# Nanobody mutations against a halobacterial output domain

The target is a halobacterial output domain-containing protein from Salinarchaeum.

Target sequence: MGDNGATPASVRVVRSLADAQGMDPSELTFRLGDVIDTDALDAMAAHDGNGWELSFEVEDHEVRVVPGEPIVVDGTEYH

Starting nanobody, numbered sequentially along the chain: QVQLQESGGGLVQAGGSLRLSCTASGRSISDLAIGWFRQAPGKDREFVAAILWSVGLIDNAGSVKGRFTISRDNAKNTVYLQMNSLKPEDTAVYYCAARDRLLSFDPEEYDYWGQGTQVTVSS

Modelled complex:
């Protein structure tokens, strides 16, 4: 089953960061939950889908998250 | 205890730009989530943007998309909201707010508030 619309935004961010760094998500040292309430993020993304944009920098990587679009790391889309 | 002071508001023509500043005293902004909210006449206060460390969150709903950015300067203990391509619907009082915890969209979660700065965009 294609799960893109049902996969929480927080999970997609972590997965994309891991993919960009060539590692398993469990190996990341960055924890999204240390900067934002991931339950609130997921609920907002699931209900509204509106015009929020999360950006941050971790270990010299720029990450951008926009609802309904692929996660972007350093200008590269991750699906 | 944190005190916040906004500056940079004013009257600007549509299509123009403004940079709002939120200067904190009492604590370093490196330890705080700082948010910008706005309130247009007759409307509720709404989330605009917030920043914690290098993590920025922007409400890109509709007409704001791509026009606002948020940044900070730790040496000046100041957070900036850069507003470009301003439109009359951006007219509002802009407030900065701070909290000790993670980023939040909800104004009721913020403990410290500035007095607000008026932004007026004329057509």
């Amino acid at each position: 089953m294609g799960d893109n619309g049902a996969t929480p935004a927080s999970v997609r961010v972590v997965r994309s960061l891991a993919d960009a760094q060539g590692m398993d998500p469990s190996e990341l040292t960055f924890r999204l939950g240390d900067v934002i309430d991931t339950d609130a993020l997921d609920a907002m993304a699931a209900h509204d889908g509106n015009g929020w944009e999360l950006s941050f920098e971790v270990e010299d990587h720029e990450v951008r998250v926009v609802p309904g679009e692929p996660i972007v790391v350093d200008g590269t889309e991750y699906h | 205890q944190v005190q916040l002071q906004e500056s940079g508001g004013g009257l600007v023509q549509a299509g123009g730009s403004l940079r709002l500043s939120c200067t904190a005293s009492g604590r370093s902004i490196s330890d705080l989530a700082i948010g910008w909210f706005r309130q247009a006449p007759g409307k509720d206060r709404e989330f605009v943007a917030a920043i914690l460390w290098s993590v920025g969150l922007i409400d890109n709903a509709g007409s704001v998309k791509g026009r606002f950015t948020i940044s900070r300067d730790n040496a000046k203990n100041t957070v900036y909201l850069q507003m470009n391509s301003l439109k009359p619907e951006d007219t509002a009082v802009y407030y900065c707010a701070a909290r000790d915890r993670l980023l939040s969209f909800d104004p009721e979660e913020y403990d410290y508030w500035g007095q607000g700065t008026q932004v007026t965009v004329s057509s």

All structures and effects on binding described here are computational predictions, not measurements.

## The CDR2 and CDR3 loops

The first mutant combines Val55Pro in CDR2 with Leu102Asn and Leu103Tyr in CDR3. In the parent, the best design so far, Val55 rests on target Val35 and Phe56, and Leu102 on target Asp34, Val35 and Ile36. Leu103 touches Ile36 and forms a backbone hydrogen bond with Val35. For this variant, binding probably deteriorates. No reliable pose emerges. Disturbing several hydrophobic contacts at once may be too costly, but no single mutation can be blamed.

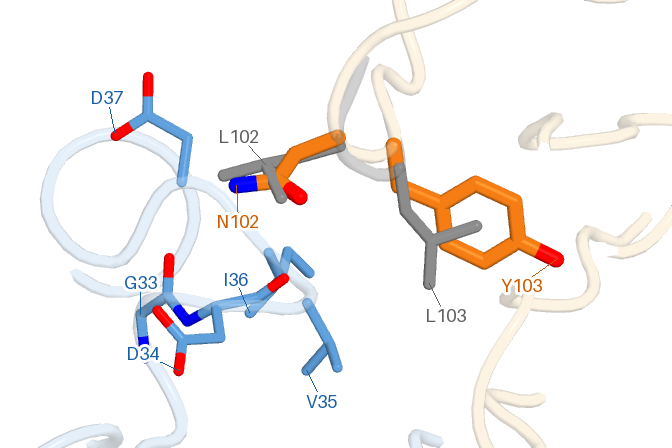
Leu102Asn and Leu103Tyr overlaid on the parent's pose near target Asp34, Val35 and Ile36, with old side chains gray, new ones orange and target residues blue. Here and below, any dashes link polar atoms that lie close in one sampled model; only those that persist from model to model count as bonds in the text.

Next come Val55Glu, Asp59Val and Phe105Tyr. Val55 lies against target Val35 and Phe56, Asp59 grazes target Gly51 and Trp52, and Phe105 meets target Met44. When you put these into the binder, predicted affinity falls. The complex cannot be placed with confidence. A carboxylate on a nonpolar patch of an acidic target is a plausible cause, though the other mutations may contribute.

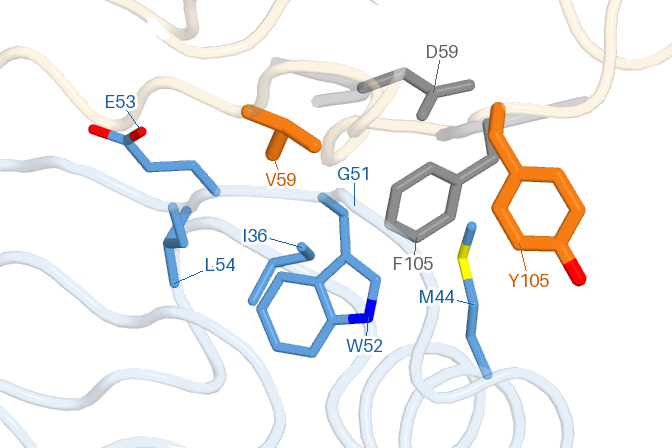
Phe105Tyr and Asp59Val overlaid on the parent's pose near target Met44, Gly51 and Trp52.

Gly56Lys and Ile58Thr alter CDR2 residues whose backbones hydrogen-bond to target Ser55 and Glu53, respectively, along a β-strand. For binding, the pair is predicted to be beneficial. Both bonds persist, while binder Asn60 loses its hydrogen bond to Glu53, so the contacts do not explain the gain. Lysine may complement the target's negative charge, and threonine suits strands. This mutant becomes the parent.

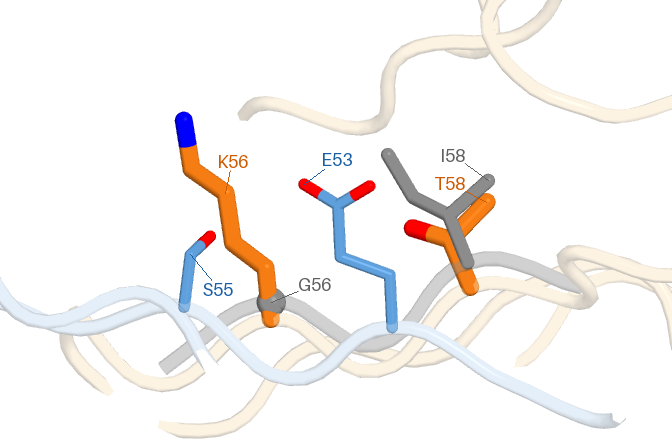
Gly56Lys and Ile58Thr beside target Ser55 and Glu53.

## Side chains around target Val35 and Ile36

Leu52Trp enlarges a CDR2 side chain that leans on target Val35. For this variant, binding probably weakens. Tryptophan still touches Val35 and finds no new partner, suggesting that its bulk is awkward here.

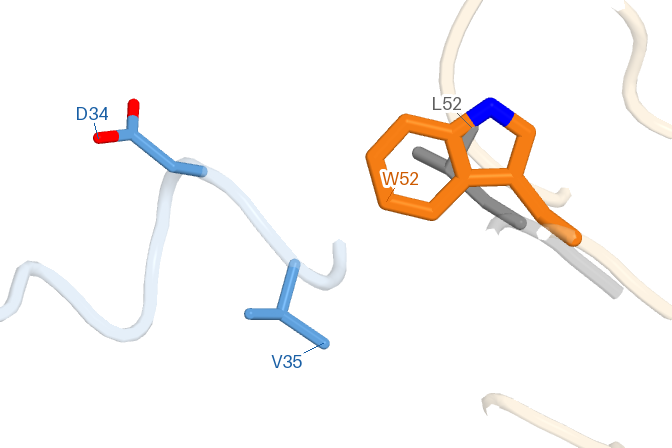
Leu52Trp near target Asp34 and Val35.

Leu103Lys replaces a CDR3 leucine that sits against target Ile36. When you put it into the binder, predicted affinity falls sharply. No dependable pose remains. Charging a hydrophobic contact is probably costly, even when the charge opposes that of the target as a whole.

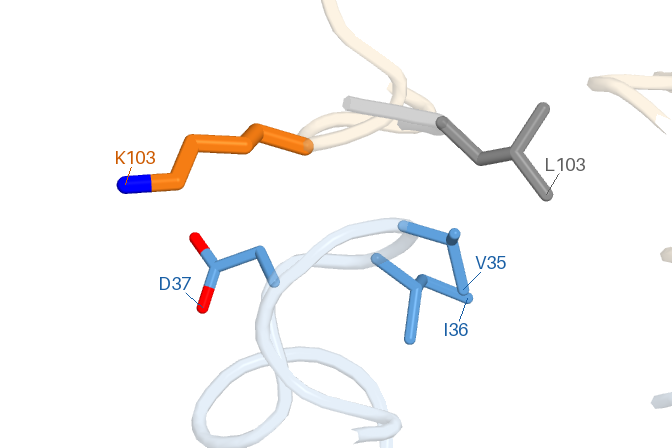
Leu103Lys overlaid on the parent's pose near target Val35, Ile36 and Asp37.

Val55Ile adds a carbon to the side chain touching target Val35 and Phe56. For binding, it is predicted to be detrimental. Isoleucine keeps Val35 but loses Phe56. Like valine, it branches close to the backbone, which may leave the extra carbon poorly placed.

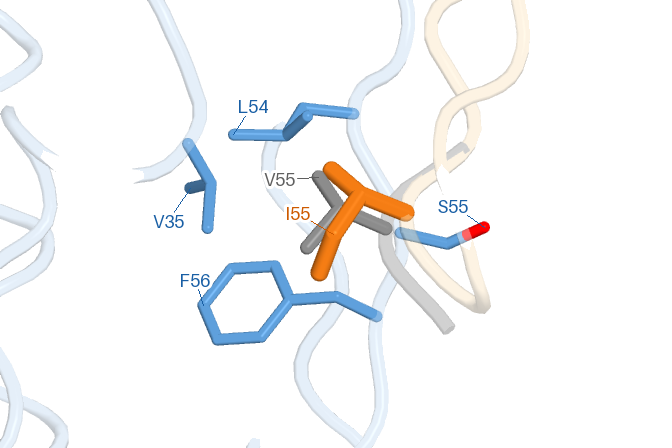
Val55Ile near target Val35 and Phe56.

Ser54Trp comes with Phe105Thr. Ser54 hydrogen-bonds to the backbone of target Glu57, and Phe105 now contacts target Met44 and Trp52. For this variant, binding probably deteriorates. Its pose is too uncertain to read. Either replacing a small hydroxyl with a large ring or shrinking a hydrophobic side chain could be responsible.

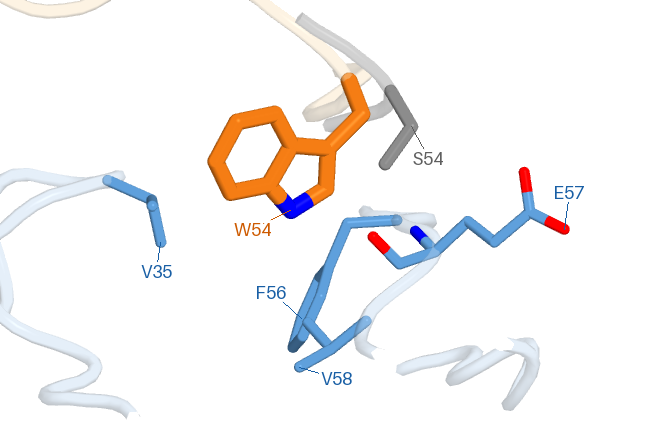
Ser54Trp near target Val35, Phe56 and Glu57.

Leu57Ala and Leu102Met change the leucines that cover target Trp52 and Leu54, and target Ile36, respectively. When you put both into the binder, modelled affinity drops. Met102 reaches target Val35, Ile36 and Asp37, but Ala57 makes only glancing contact. The strand pairing slips: binder Lys56 moves from target Ser55 to Glu57, and Thr58 from Glu53 to Ser55. Leu57 may help hold this alignment, although its mutation is not tested alone.

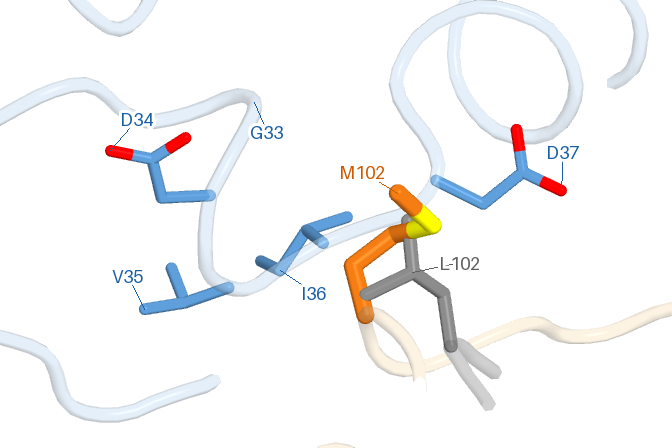
Leu102Met near target Val35, Ile36 and Asp37.

## The tip of CDR2

The next mutant carries Ser28Thr, Leu52Asn and Val55Leu. Ser28, in CDR1, has no lasting target contact, Leu52 touches target Val35, and Val55 touches Val35 and Phe56. For binding, the combination is predicted to be beneficial, and it becomes the parent.

Neither Thr28 nor Asn52 holds a steady contact, but Leu55 settles among target Ile36, Ala40, Leu54 and Phe56. Binder Ser54 now touches Ile36 and hydrogen-bonds to the Asp37 backbone, while Leu57 gains target Met44. Leucine branches farther out than valine or isoleucine, which may let it enter this hydrophobic pocket, though the mutations share the credit.

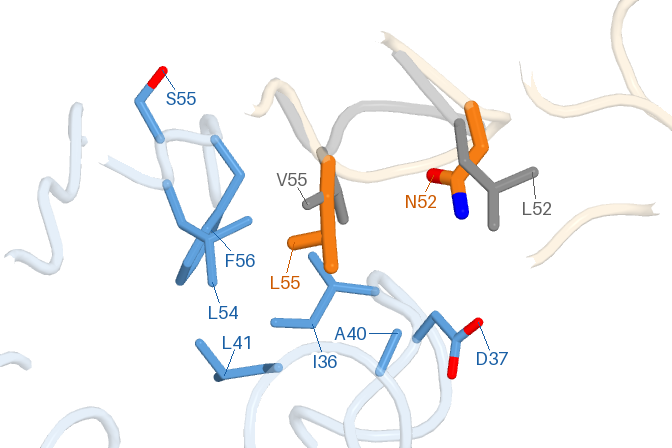
Val55Leu and Leu52Asn near target Ile36, Ala40, Leu54 and Phe56, with the old binder overlaid on the new pose.

Ser54Phe replaces the serine that meets target Ile36 and the Asp37 backbone. For this variant, binding probably worsens. The pose shifts, placing the ring against target Phe30, Val35 and Val58. Binder Trp53 leaves Ile36 and Asp37, and Leu55 leaves Ala40. The ring apparently cannot fit where serine sat, and its new contacts do not compensate.

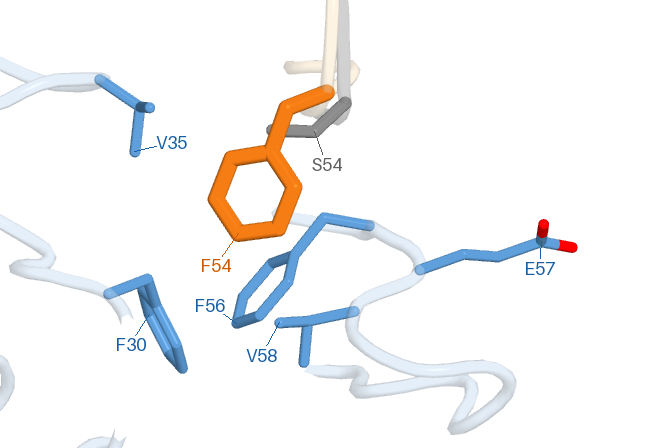
Ser54Phe near target Phe30, Val35 and Val58, with the old binder overlaid on the new pose.

Ser54His and Leu55Val change both that serine and the leucine nestled among target Ile36, Ala40, Leu54 and Phe56. When you put them into the binder, predicted affinity falls steeply. The binder moves: His54 lands on target Val35, Val55 lies on Val35, Phe56 and Val58, and Trp53 loses its hold on Val35 through Asp37. Lost hydrogen bonding and a vacated pocket may both contribute.

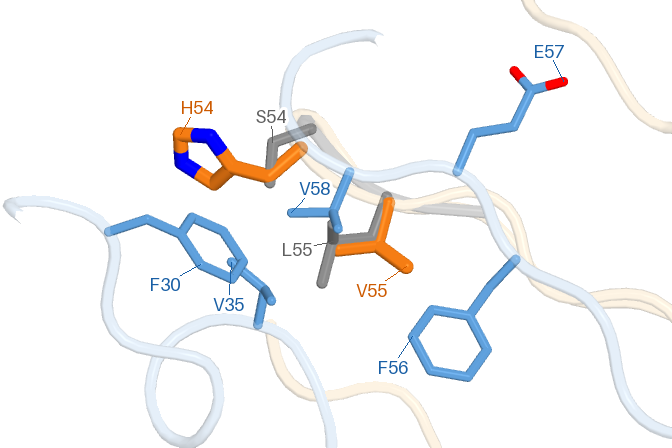
Leu55Val and Ser54His near target Val35, Phe56 and Val58, with the old binder overlaid on the new pose.

## Along CDR3

Phe105Ile removes a ring that now touches target Met44, His47 and Trp52. For binding, it is predicted to be about neutral. Isoleucine retains only Trp52, suggesting that an aromatic ring is dispensable here. The parent keeps phenylalanine.

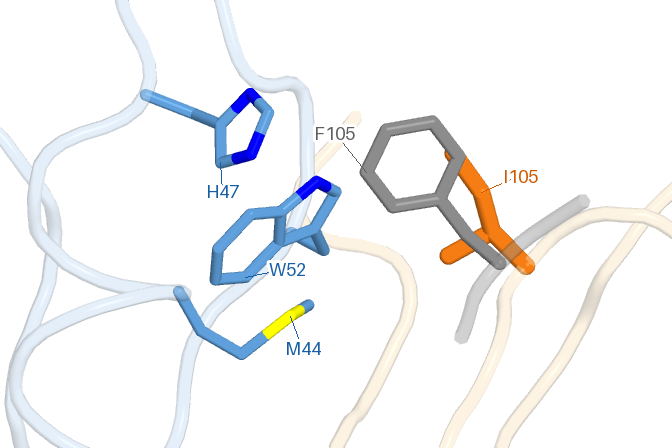
Phe105Ile near target Met44, His47 and Trp52.

Arg99Thr changes a CDR3 residue with no persistent target contact. For this variant, binding probably improves greatly. Threonine also stays clear of the target, yet binder Asn52 gains a hydrogen bond to target Asp37, Leu55 adds contact with Asp37, and Leu102 meets Asp39. The effect looks indirect: removing the long arginine may let the loops settle more favorably. This mutant is the new parent.

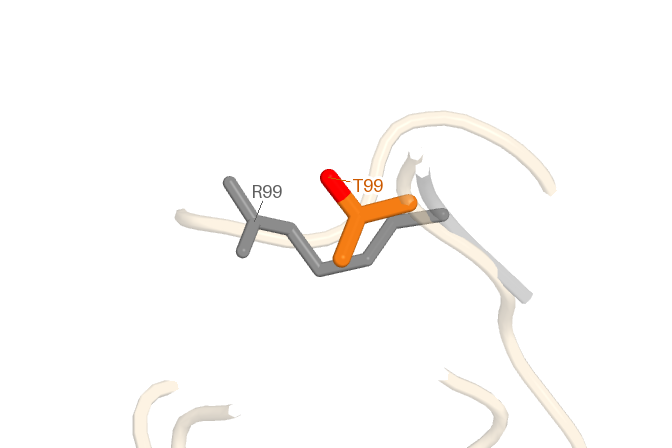
Arg99Thr, with no target residue near enough to be drawn.

## CDR2 between the target's helix and strand

Leu55Ala shortens the side chain surrounded by target Ile36, Asp37, Ala40, Leu41, Leu54 and Phe56. When you put it into the binder, computed affinity falls sharply. The pose changes and alanine merely brushes target Val35 and Glu57. Binder Asn52 loses its bond to Asp37, and Trp53 leaves Val35 and Ile36. This single mutation suggests that Leu55 anchors the surrounding loop.

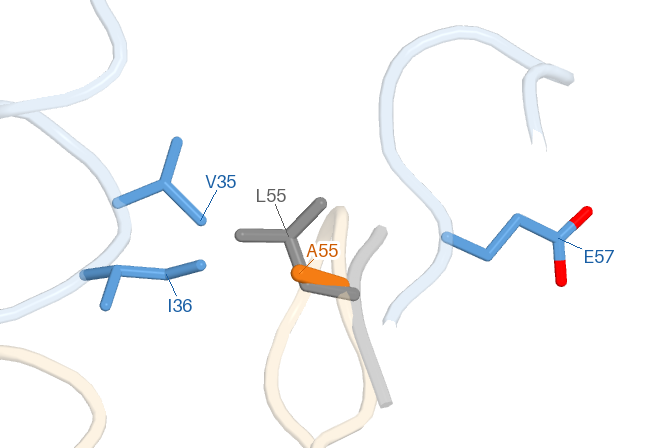
Leu55Ala near target Val35, Ile36 and Glu57, with the old binder overlaid on the new pose.

Lys56Arg keeps the positive charge on a residue that pairs backbones with target Ser55. For binding, it is predicted to be roughly neutral. Arginine preserves the pairing and adds another hydrogen bond to Ser55 and a salt bridge with target Glu62. Such bonds may barely repay the cost of displacing water and fixing a flexible side chain. Lysine stays.

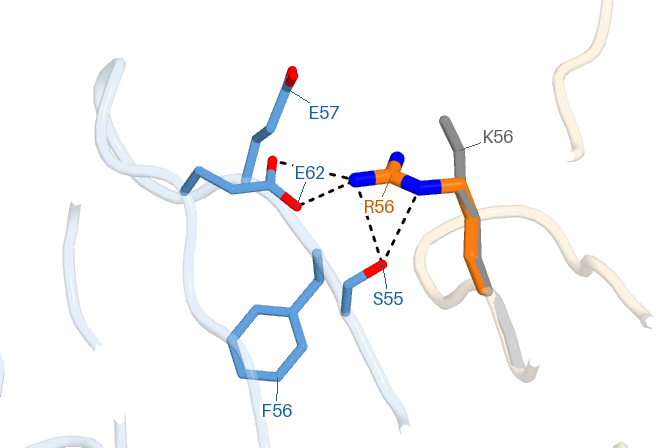
Lys56Arg near target Ser55 and Glu62.

Ser54Thr adds a methyl group to the residue touching target Ile36 and hydrogen-bonding to the Asp37 backbone. For this variant, binding probably deteriorates markedly. Both interactions survive, so the contacts do not account for the loss. Since every larger residue tried here appears in a poorer mutant, tight space or backbone strain is a reasonable guess.

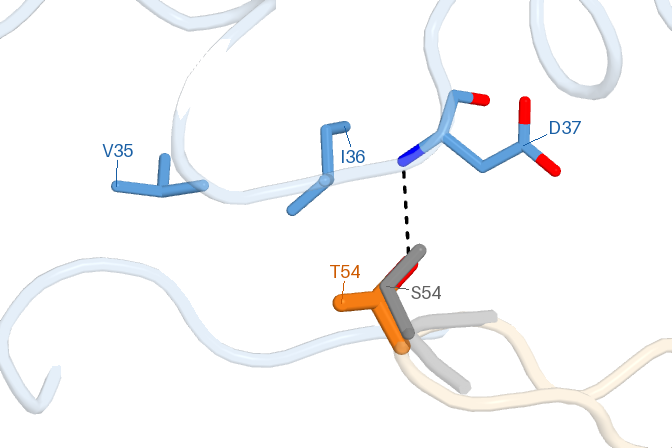
Ser54Thr beside target Ile36 and Asp37.

Leu55Phe is paired with Asp59Glu. Leu55 occupies the pocket between target Ile36 and Phe56, while Asp59 skims target Gly51 and Trp52. When you put these into the binder, predicted affinity drops heavily. Phe55 reaches target Met44 but loses Asp37 and Ala40, and Glu59 only grazes Gly51. The pose shifts, separating binder Asn52 and Trp53 from Asp37. The ring may be too large for the pocket, though Asp59Glu cannot be excluded as a cause.

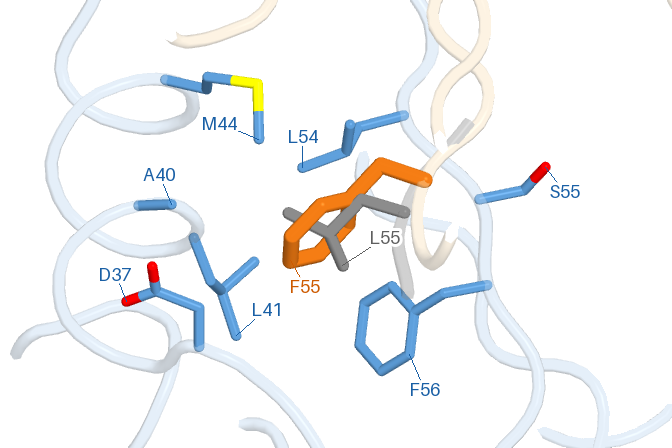
Leu55Phe near target Leu41, Met44, Leu54 and Phe56.

Trp53Leu comes with Lys56Val. Trp53 spreads over target Val35, Ile36 and Asp37, and Lys56 pairs with the backbone of target Ser55. For binding, the pair is predicted to be strongly detrimental. Val56 keeps the backbone bond, but Leu53 finds no stable contact. Binder Asn52 loses Asp37, and Leu55 loses Asp37 and Leu41. Removing the broad indole ring is a likely cause, though losing lysine's charge may also matter.

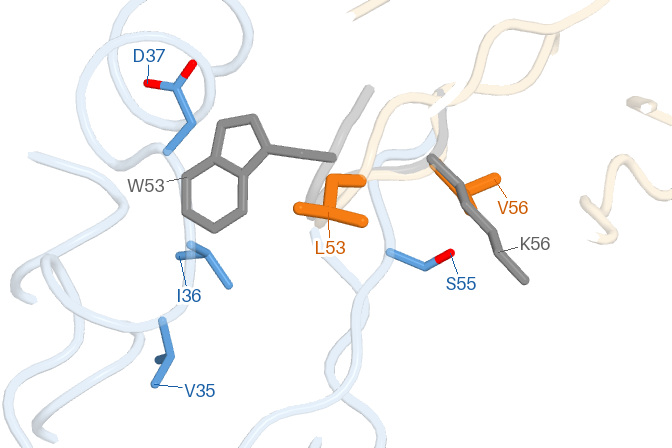
Trp53Leu and Lys56Val near target Val35, Ile36, Asp37 and Ser55.

## What the target wants from a binder

The best design carries Ser28Thr, Leu52Asn, Val55Leu, Gly56Lys, Ile58Thr and Arg99Thr. It has a confidently modelled interface and is predicted to bind far better than the starting nanobody.

Its sequence: QVQLQESGGGLVQAGGSLRLSCTASGRTISDLAIGWFRQAPGKDREFVAAINWSLKLTDNAGSVKGRFTISRDNAKNTVYLQMNSLKPEDTAVYYCAATDRLLSFDPEEYDYWGQGTQVTVSS

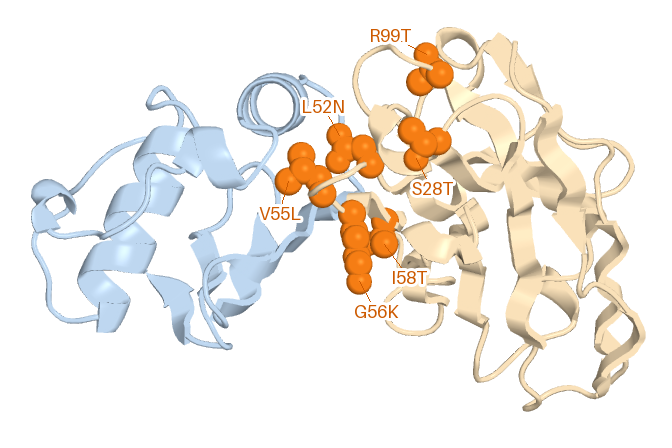
The final complex, with the target pale blue, the binder pale orange and side chains that differ from the start as orange spheres.

The predictions favor an interface carried mainly by CDR2. Leucine at binder position 55 fills the pocket lined by target Ile36, Ala40, Leu41, Leu54 and Phe56. Beside it, the favored residues are a small serine at 54, a broad tryptophan at 53 and a polar asparagine at 52, all engaging target Asp37.

The backbones of binder residues 56, 58, 60 and 61 pair with target Ser55, Glu53 and Gly51. Lysine and arginine serve about equally at 56, while Leu57 covers target Met44, Trp52 and Leu54. In CDR3, Leu102 rests on target Asp39 and Ala40, position 105 accepts phenylalanine or isoleucine, and threonine is strongly preferred to arginine at 99, despite making no steady contact.

The predictions argue against enlarging Ser54, shrinking Leu55 or putting lysine at 103. With less certainty, they also discourage an aromatic ring at 55 and smaller side chains at 53 or 57. They favor keeping CDR2 seated in its pocket and aligned with the target strand over collecting extra contacts.